Engineer: The target is the bacterial sulfur carrier protein ThiS: MTIKVNGKDILIEKAVTVKELLEIQKVEMPDYVTVQINDEILDKGDFETLTVKEGDVVEFLYFMGGGAL

The starting antibody Fv is: VH: QVQLVQSGAEVKKPGSSVKVSCKTSGGTVKIYTDNWVRQAPGQGPEWMGRVFPLLEITNYAQKFQGRITITADKSTSTAYMELSSLTSEDTAIYYCARIEFQKDGTKKPYWGQGTLVTVSS VL: QSVLTQPPSASGTPGQRVTISCSGSSSNIGSEEVNWYQHLPGTAPKLLMSSNDTRASGVPARFSGSKSGTSASLAISGLRSEDEADYYCASADSITDSNVFGGGTKLTVL

Predicted structure:
Amino acid sequence: MTIKVNGKDILIEKAVTVKELLEIQKVEMPDYVTVQINDEILDKGDFETLTVKEGDVVEFLYFMGGGAL
Amino acid sequence: QVQLVQSGAEVKKPGSSVKVSCKTSGGTVKIYTDNWVRQAPGQGPEWMGRVFPLLEITNYAQKFQGRITITADKSTSTAYMELSSLTSEDTAIYYCARIEFQKDGTKKPYWGQGTLVTVSS
Amino acid sequence: QSVLTQPPSASGTPGQRVTISCSGSSSNIGSEEVNWYQHLPGTAPKLLMSSNDTRASGVPARFSGSKSGTSASLAISGLRSEDEADYYCASADSITDSNVFGGGTKLTVL
Repeated sequence: MTIKVNGKDILIEKAVTVKELLEIQKVEMPDYVTVQINDEILDKGDFETLTVKEGDVVEFLYFMGGGAL
Repeated sequence: QVQLVQSGAEVKKPGSSVKVSCKTSGGTVKIYTDNWVRQAPGQGPEWMGRVFPLLEITNYAQKFQGRITITADKSTSTAYMELSSLTSEDTAIYYCARIEFQKDGTKKPYWGQGTLVTVSS
Repeated sequence: QSVLTQPPSASGTPGQRVTISCSGSSSNIGSEEVNWYQHLPGTAPKLLMSSNDTRASGVPARFSGSKSGTSASLAISGLRSEDEADYYCASADSITDSNVFGGGTKLTVL
């Protein structure tokens, strides 16, 4: 199946969970990554159970530092 | 409009704990942090810590490590700060502050009205 | 003791320009953005400036901010009696992964 990750087409052999996708893509600082699928931000509790589907648009986003008050 | 409403004033004895709540209404983004800042009489503001509810991450100022717990309940849009082992030096106004991370990359802070916590025997 | 250093007080007469300084270090003001707040006791702090020099929505143009090195400055031109308040600077700190504040400046309008 083919999905889009950060704007690039990625071929994966079988359906994977979001957690598995983070491992396959070797995402840096996985505890700090925000995952967006088809313009919806995914809750961290769903990483282990939600599987990506054919044609999903996935973005890995980082909002580190917390920002100034 | 984003509005943060904090729980009411508290009077506590030394050695006890206090838990302050902060309910947000009108939130516009899913990516935000909830921060706690206190201001003791005659002192400047002091950042205590924050929670990032989406990622379940907390960060605490070193001064409060070991006696502060910051949590969030997304279903009620409420953050909590609990401070244990209170002394008279913990007498202060406690503020919650939310930083919303906007889509355009800007970060907007919003503040609660403050909660007076008085620690006295 | 506040991490960022502000003068404890400032004063001016109506119509004058006053400045309030904020001194920090390379781990905060030197590398991070500075925000400014106006604060009246018993109320929530009001954001005046974000990102060093950007006025918050609804803040008059007579408020301006700047940053140079490890120091920041808030300027108020055309001073008015309603500007009498406490003013605080704030910044993130990249080493401690925290937020730091100045001790505040009490502005008196004479």

Where do they meet?

Analyst: The structures and binding outcomes here are all computed, not measured. H: and L: mark the antibody's heavy and light chains, each numbered sequentially; target residues have no prefix. Heavy-chain loops cover Y32, I41 and F63, while the target's glycine-rich tail places L69 between the two chains.

Engineer: What is the expected effect of H:F101Y+H:P109R on binding?

Analyst: Expected to enhance it, so this candidate becomes the running best. In CDR-H3, H:Y101 keeps the F63 contact and hydrogen-bonds to the G66 backbone. H:R109 still touches L69 and adds a bond to the A68 backbone. Polar groups plausibly suit the tail's accessible backbone, but neither substitution is isolated.

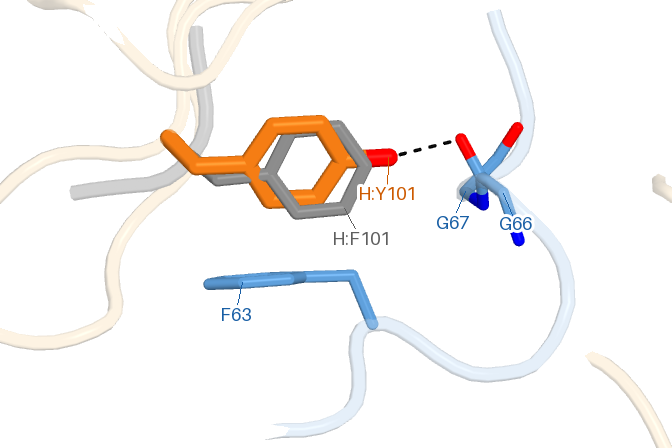
H:F101Y, with the old side chain gray, the new one orange, and target residues F63, G66 and G67 blue. Dashes in these pictures mark polar contacts in a single prediction; the text goes by what most predictions agree on, which may be fewer bonds.

Engineer: Up, down, or flat after H:I31Y+L:D97H?

Analyst: Sharply down, in the prediction. In CDR-H1, H:Y31 keeps F63 but trades I41 for T34; in CDR-L3, L:H97 loses aspartate's faint contacts. The H:K30 salt bridge to D43 also goes. The larger ring may shift the fit, though either substitution could be responsible.

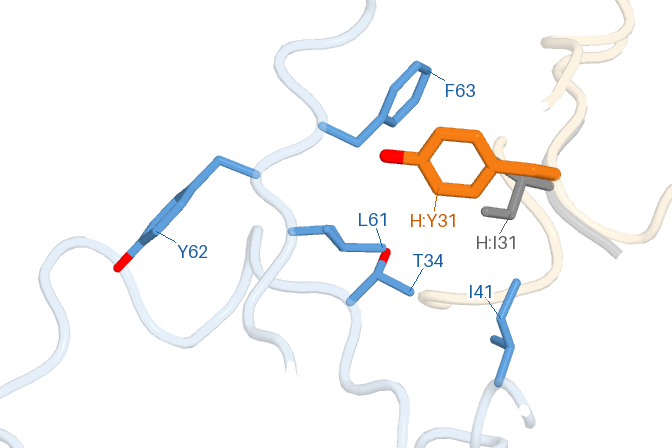
H:I31Y with target residues T34, I41, L61 and F63.

Engineer: H:L54T: good idea or bad?

Analyst: Good idea; predicted affinity rises, and it carries forward. This CDR-H2 position gives up leucine's contact with I41 and takes over from H:L55 in bonding to K44 through its backbone. H:E56 also settles against K44. The smaller side chain may let the loop seat better.

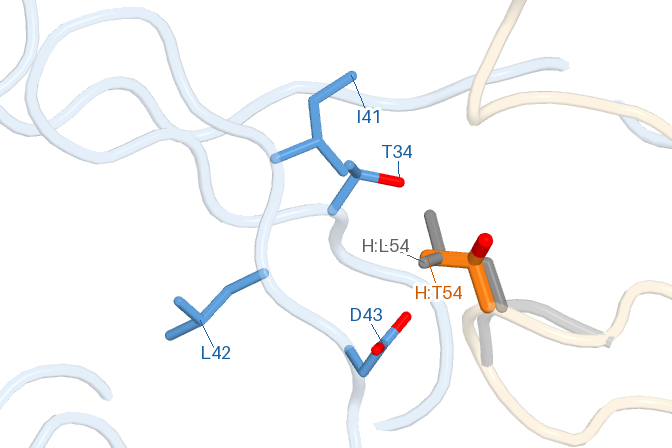
H:L54T with target residues T34, I41, L42 and D43.

Engineer: What should H:T54I+H:E56N do?

Analyst: It is expected to diminish binding. H:I54 keeps the backbone bond and adds packing against I41 and D43, but H:N56 lets go of K44, and the salt bridge from H:K30 to D43 disappears. Losing charged partners may outweigh the extra packing.

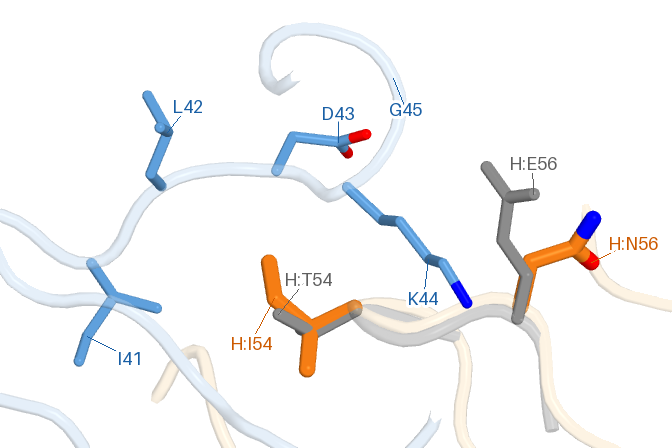
H:T54I+H:E56N with target residues I41, D43 and K44.

Engineer: Which way does binding go with L:N99Y?

Analyst: Up, as modelled, giving a new running best. In CDR-L3, asparagine's hydrogen bonds to the G67 and L69 backbone give way to a ring lying against A68 and L69. H:R50 and H:F52 also gain contact with M64, suggesting that the tail sits differently.

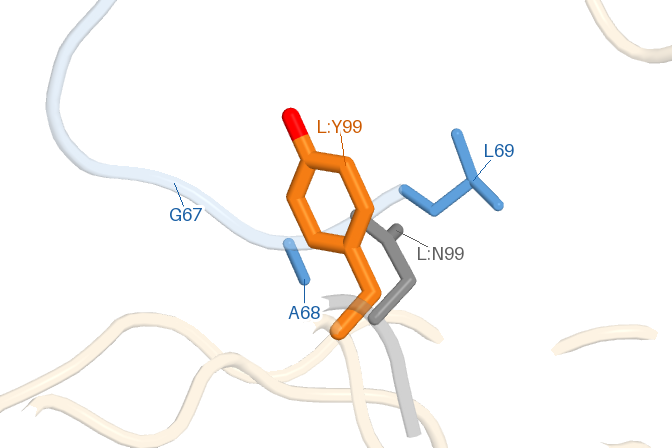
L:N99Y with target residues G67, A68 and L69.

Engineer: Is H:K103I a good idea or a bad one?

Analyst: Neither, really. Predicted binding holds steady, so it is not kept. The CDR-H3 lysine has no lasting target contact, and isoleucine only grazes Q36, L61 and F63, apparently too lightly to matter.

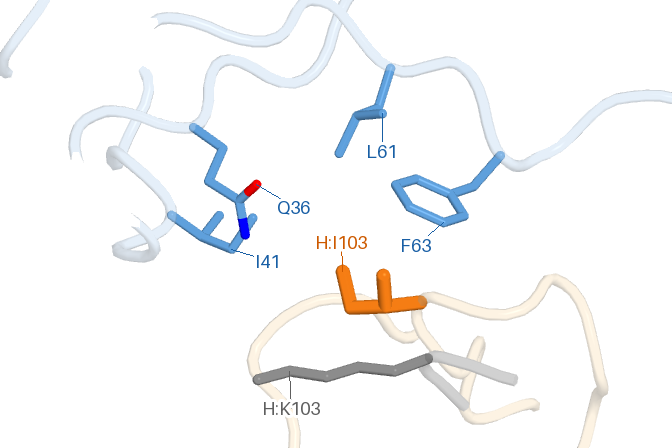
H:K103I with target residues Q36, I41, L61 and F63.

Engineer: What is expected of H:I57Y?

Analyst: Weaker predicted binding. Both side chains rest against Y32 and M64 from CDR-H2, but nearby H:L55 loses T34. The ring gains no new partner and may displace its neighbour.

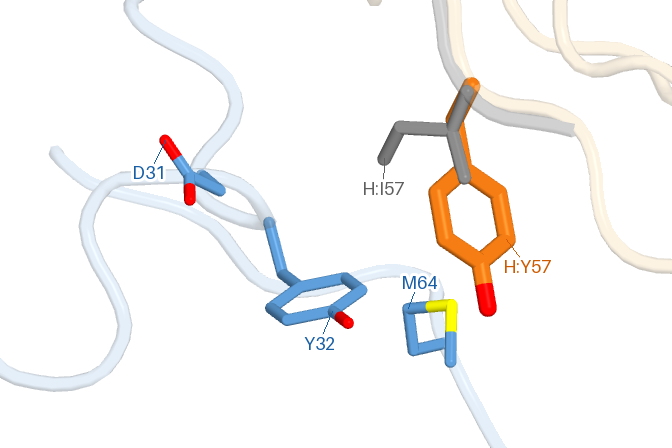
H:I57Y with target residues D31, Y32 and M64.

Engineer: Up, down, or flat with H:T33N?

Analyst: Predicted to go far down. The CDR-H1 threonine only brushes M64, and asparagine makes no stable contact. Yet H:R50 loses M64, and H:L55 loses Y32 and V33. Threonine may help position the adjacent loop.

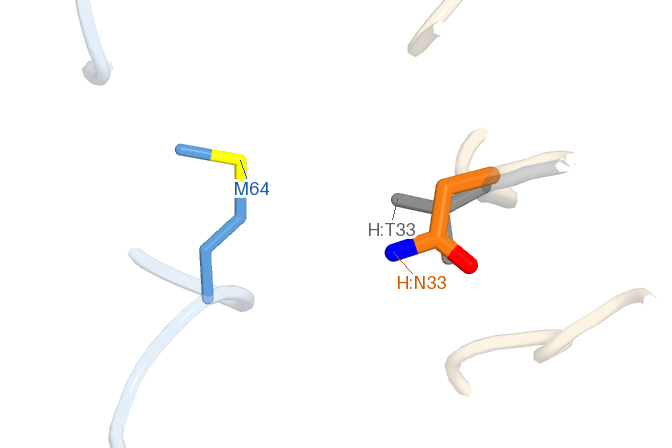
H:T33N with target residue M64.

Engineer: H:Y101F+H:K103I: good or bad for binding?

Analyst: Neither; computed binding stays about level, and the running best stands. Phenylalanine meets F63 as tyrosine does, while H:I103 again skims the surface. Since H:K103I alone is also neutral, the tyrosine hydroxyl seems dispensable here.

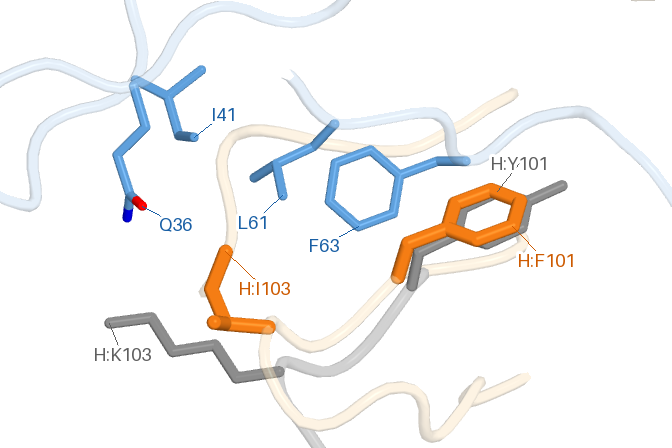
H:Y101F+H:K103I with target residues Q36, I41, L61 and F63.

Engineer: What effect should H:A97G have?

Analyst: Essentially none is expected, so alanine stays. Its methyl group, at the base of CDR-H3, just reaches L69. Glycine loses that contact, which appears to contribute little.

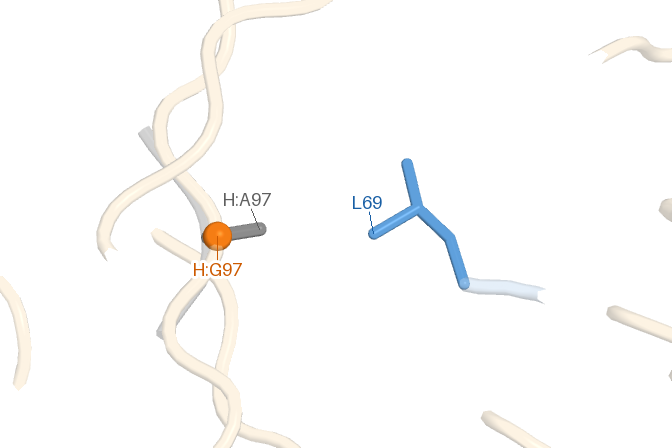
H:A97G with target residue L69.

Engineer: Where does binding go after H:F52N+H:L55V?

Analyst: Steeply down, by prediction. In CDR-H2, H:N52 loses the ring's contact with M64, as does H:R50. H:V55 keeps T34 but no longer reaches Y32 or V33. Lost hydrophobic coverage is the likely cause, though the two effects cannot be separated.

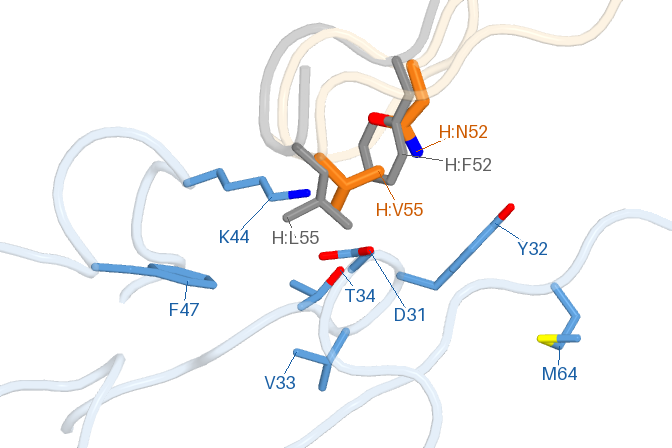
H:F52N+H:L55V with target residues Y32, V33, T34 and M64.

Engineer: Good idea or bad, H:V29S+H:K103I?

Analyst: Good idea; modelled affinity rises, and both substitutions carry forward. Neither valine nor serine at H:29, in CDR-H1, holds a target contact, and H:I103 only grazes Q36, I41, L61 and F63. Because H:K103I alone is neutral, H:V29S appears to make the difference, by itself or in combination. The contacts do not explain why.

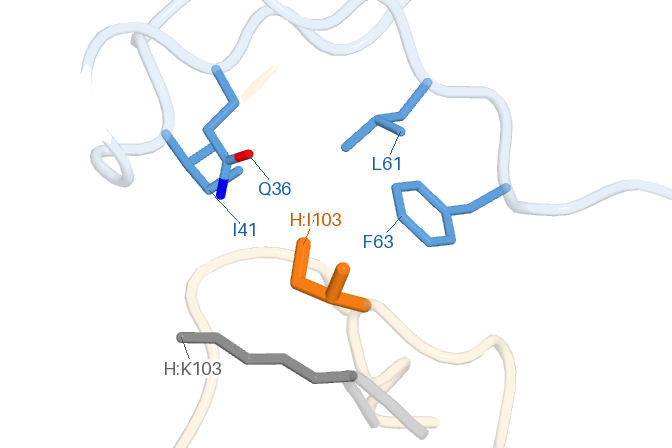
H:K103I with target residues Q36, I41, L61 and F63.

Engineer: What is the expected effect of L:A92G?

Analyst: No real change is expected, so it is not adopted. The CDR-L3 alanine lightly touches G67 and A68. Glycine forms a backbone hydrogen bond with G67, and L:E32 meets G66, but added flexibility may offset those gains.

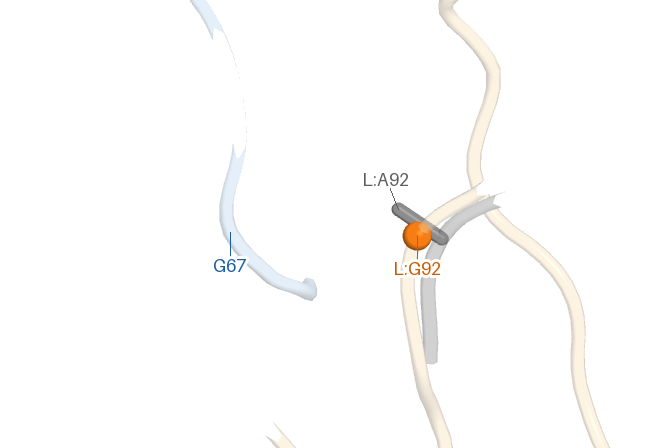
L:A92G with target residue G67.

Engineer: Up, down, or flat for H:T54K+H:Y101W?

Analyst: Far down, as predicted. In the running best, H:T54 bonds to the K44 backbone and H:Y101 lies against F63 and M64. This candidate cannot be placed reliably, so its contacts are unknown. Both substitutions add bulk, but crowding is only a guess.

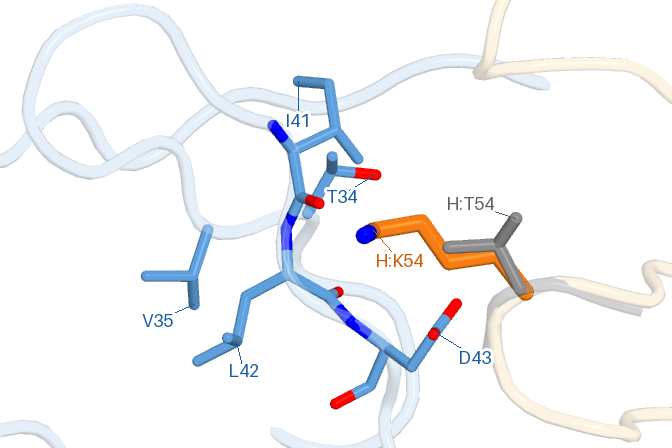
H:T54K, laid onto the earlier design's pose, with target residues T34, I41, L42 and D43.

Engineer: L:Y99W: good idea or bad?

Analyst: Bad idea; predicted binding drops. Tryptophan touches A68 and L69 just as tyrosine does, so the contacts offer no explanation. The larger ring may fit less well.

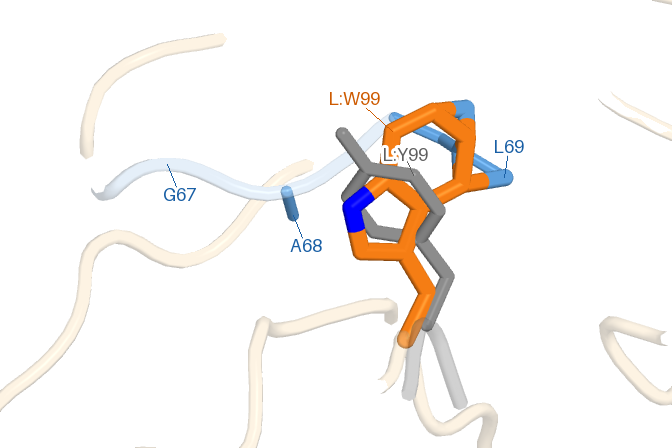
L:Y99W with target residues G67, A68 and L69.

Engineer: What should L:E33K+L:Y99N do?

Analyst: It is expected to diminish binding. In CDR-L1, L:K33 loses glutamate's contact with G67 and scarcely reaches A68. L:N99 touches and hydrogen-bonds to L69 but loses A68, while H:R50 and H:F52 release M64. That mirrors the earlier gain with tyrosine, although the charge reversal may contribute.

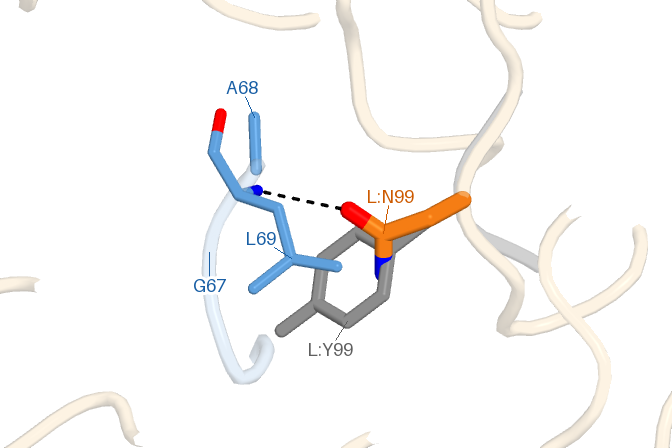
L:Y99N with target residues G67, A68 and L69.

Engineer: Which candidate is best overall?

Analyst: The one carrying H:V29S+H:L54T+H:F101Y+H:K103I+H:P109R+L:N99Y. It is predicted to bind far better than the start, with a confidently modelled interface: VH: QVQLVQSGAEVKKPGSSVKVSCKTSGGTSKIYTDNWVRQAPGQGPEWMGRVFPTLEITNYAQKFQGRITITADKSTSTAYMELSSLTSEDTAIYYCARIEYQIDGTKKRYWGQGTLVTVSS VL: QSVLTQPPSASGTPGQRVTISCSGSSSNIGSEEVNWYQHLPGTAPKLLMSSNDTRASGVPARFSGSKSGTSASLAISGLRSEDEADYYCASADSITDSYVFGGGTKLTVL

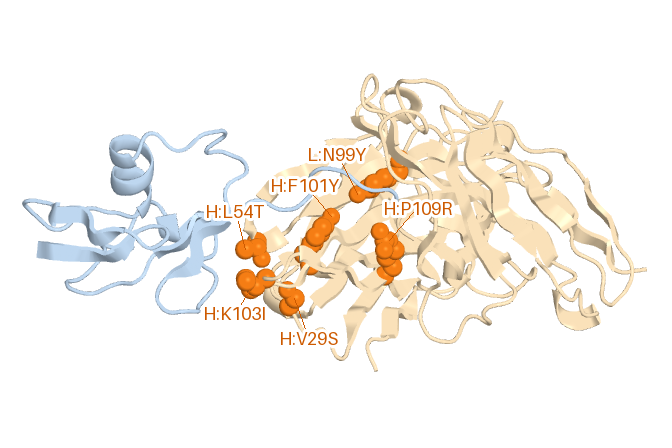
The final complex, with the target pale blue, the binder pale orange, and side chains that differ from the start as orange spheres.

Engineer: What does this target want from a binder?

Analyst: The predictions favor enclosing L69 with H:I99, H:W111, L:Y37, L:Y99 and L:F101, while polar side chains at H:K107, H:R109, L:N35 and L:Y37 bond to the tail's backbone. At L:99, tyrosine is preferred to asparagine or tryptophan.

They also favor hydrophobic coverage nearby: phenylalanine or tyrosine at H:101 against F63, H:F52 against M64, H:I31 against I41, and aliphatic H:L55 and H:I57 against Y32. At the charged edge, H:K30 and H:K74 pair with D43, while compact H:T54 and acidic H:E56 meet K44. H:T33 is worth keeping, as is H:S29 alongside H:I103.

They disfavor tyrosine at H:57 and asparagine at H:33. On the less certain evidence of paired substitutions, they also argue against shrinking H:F52 and H:L55, or adding bulk at H:31, H:54 and H:101.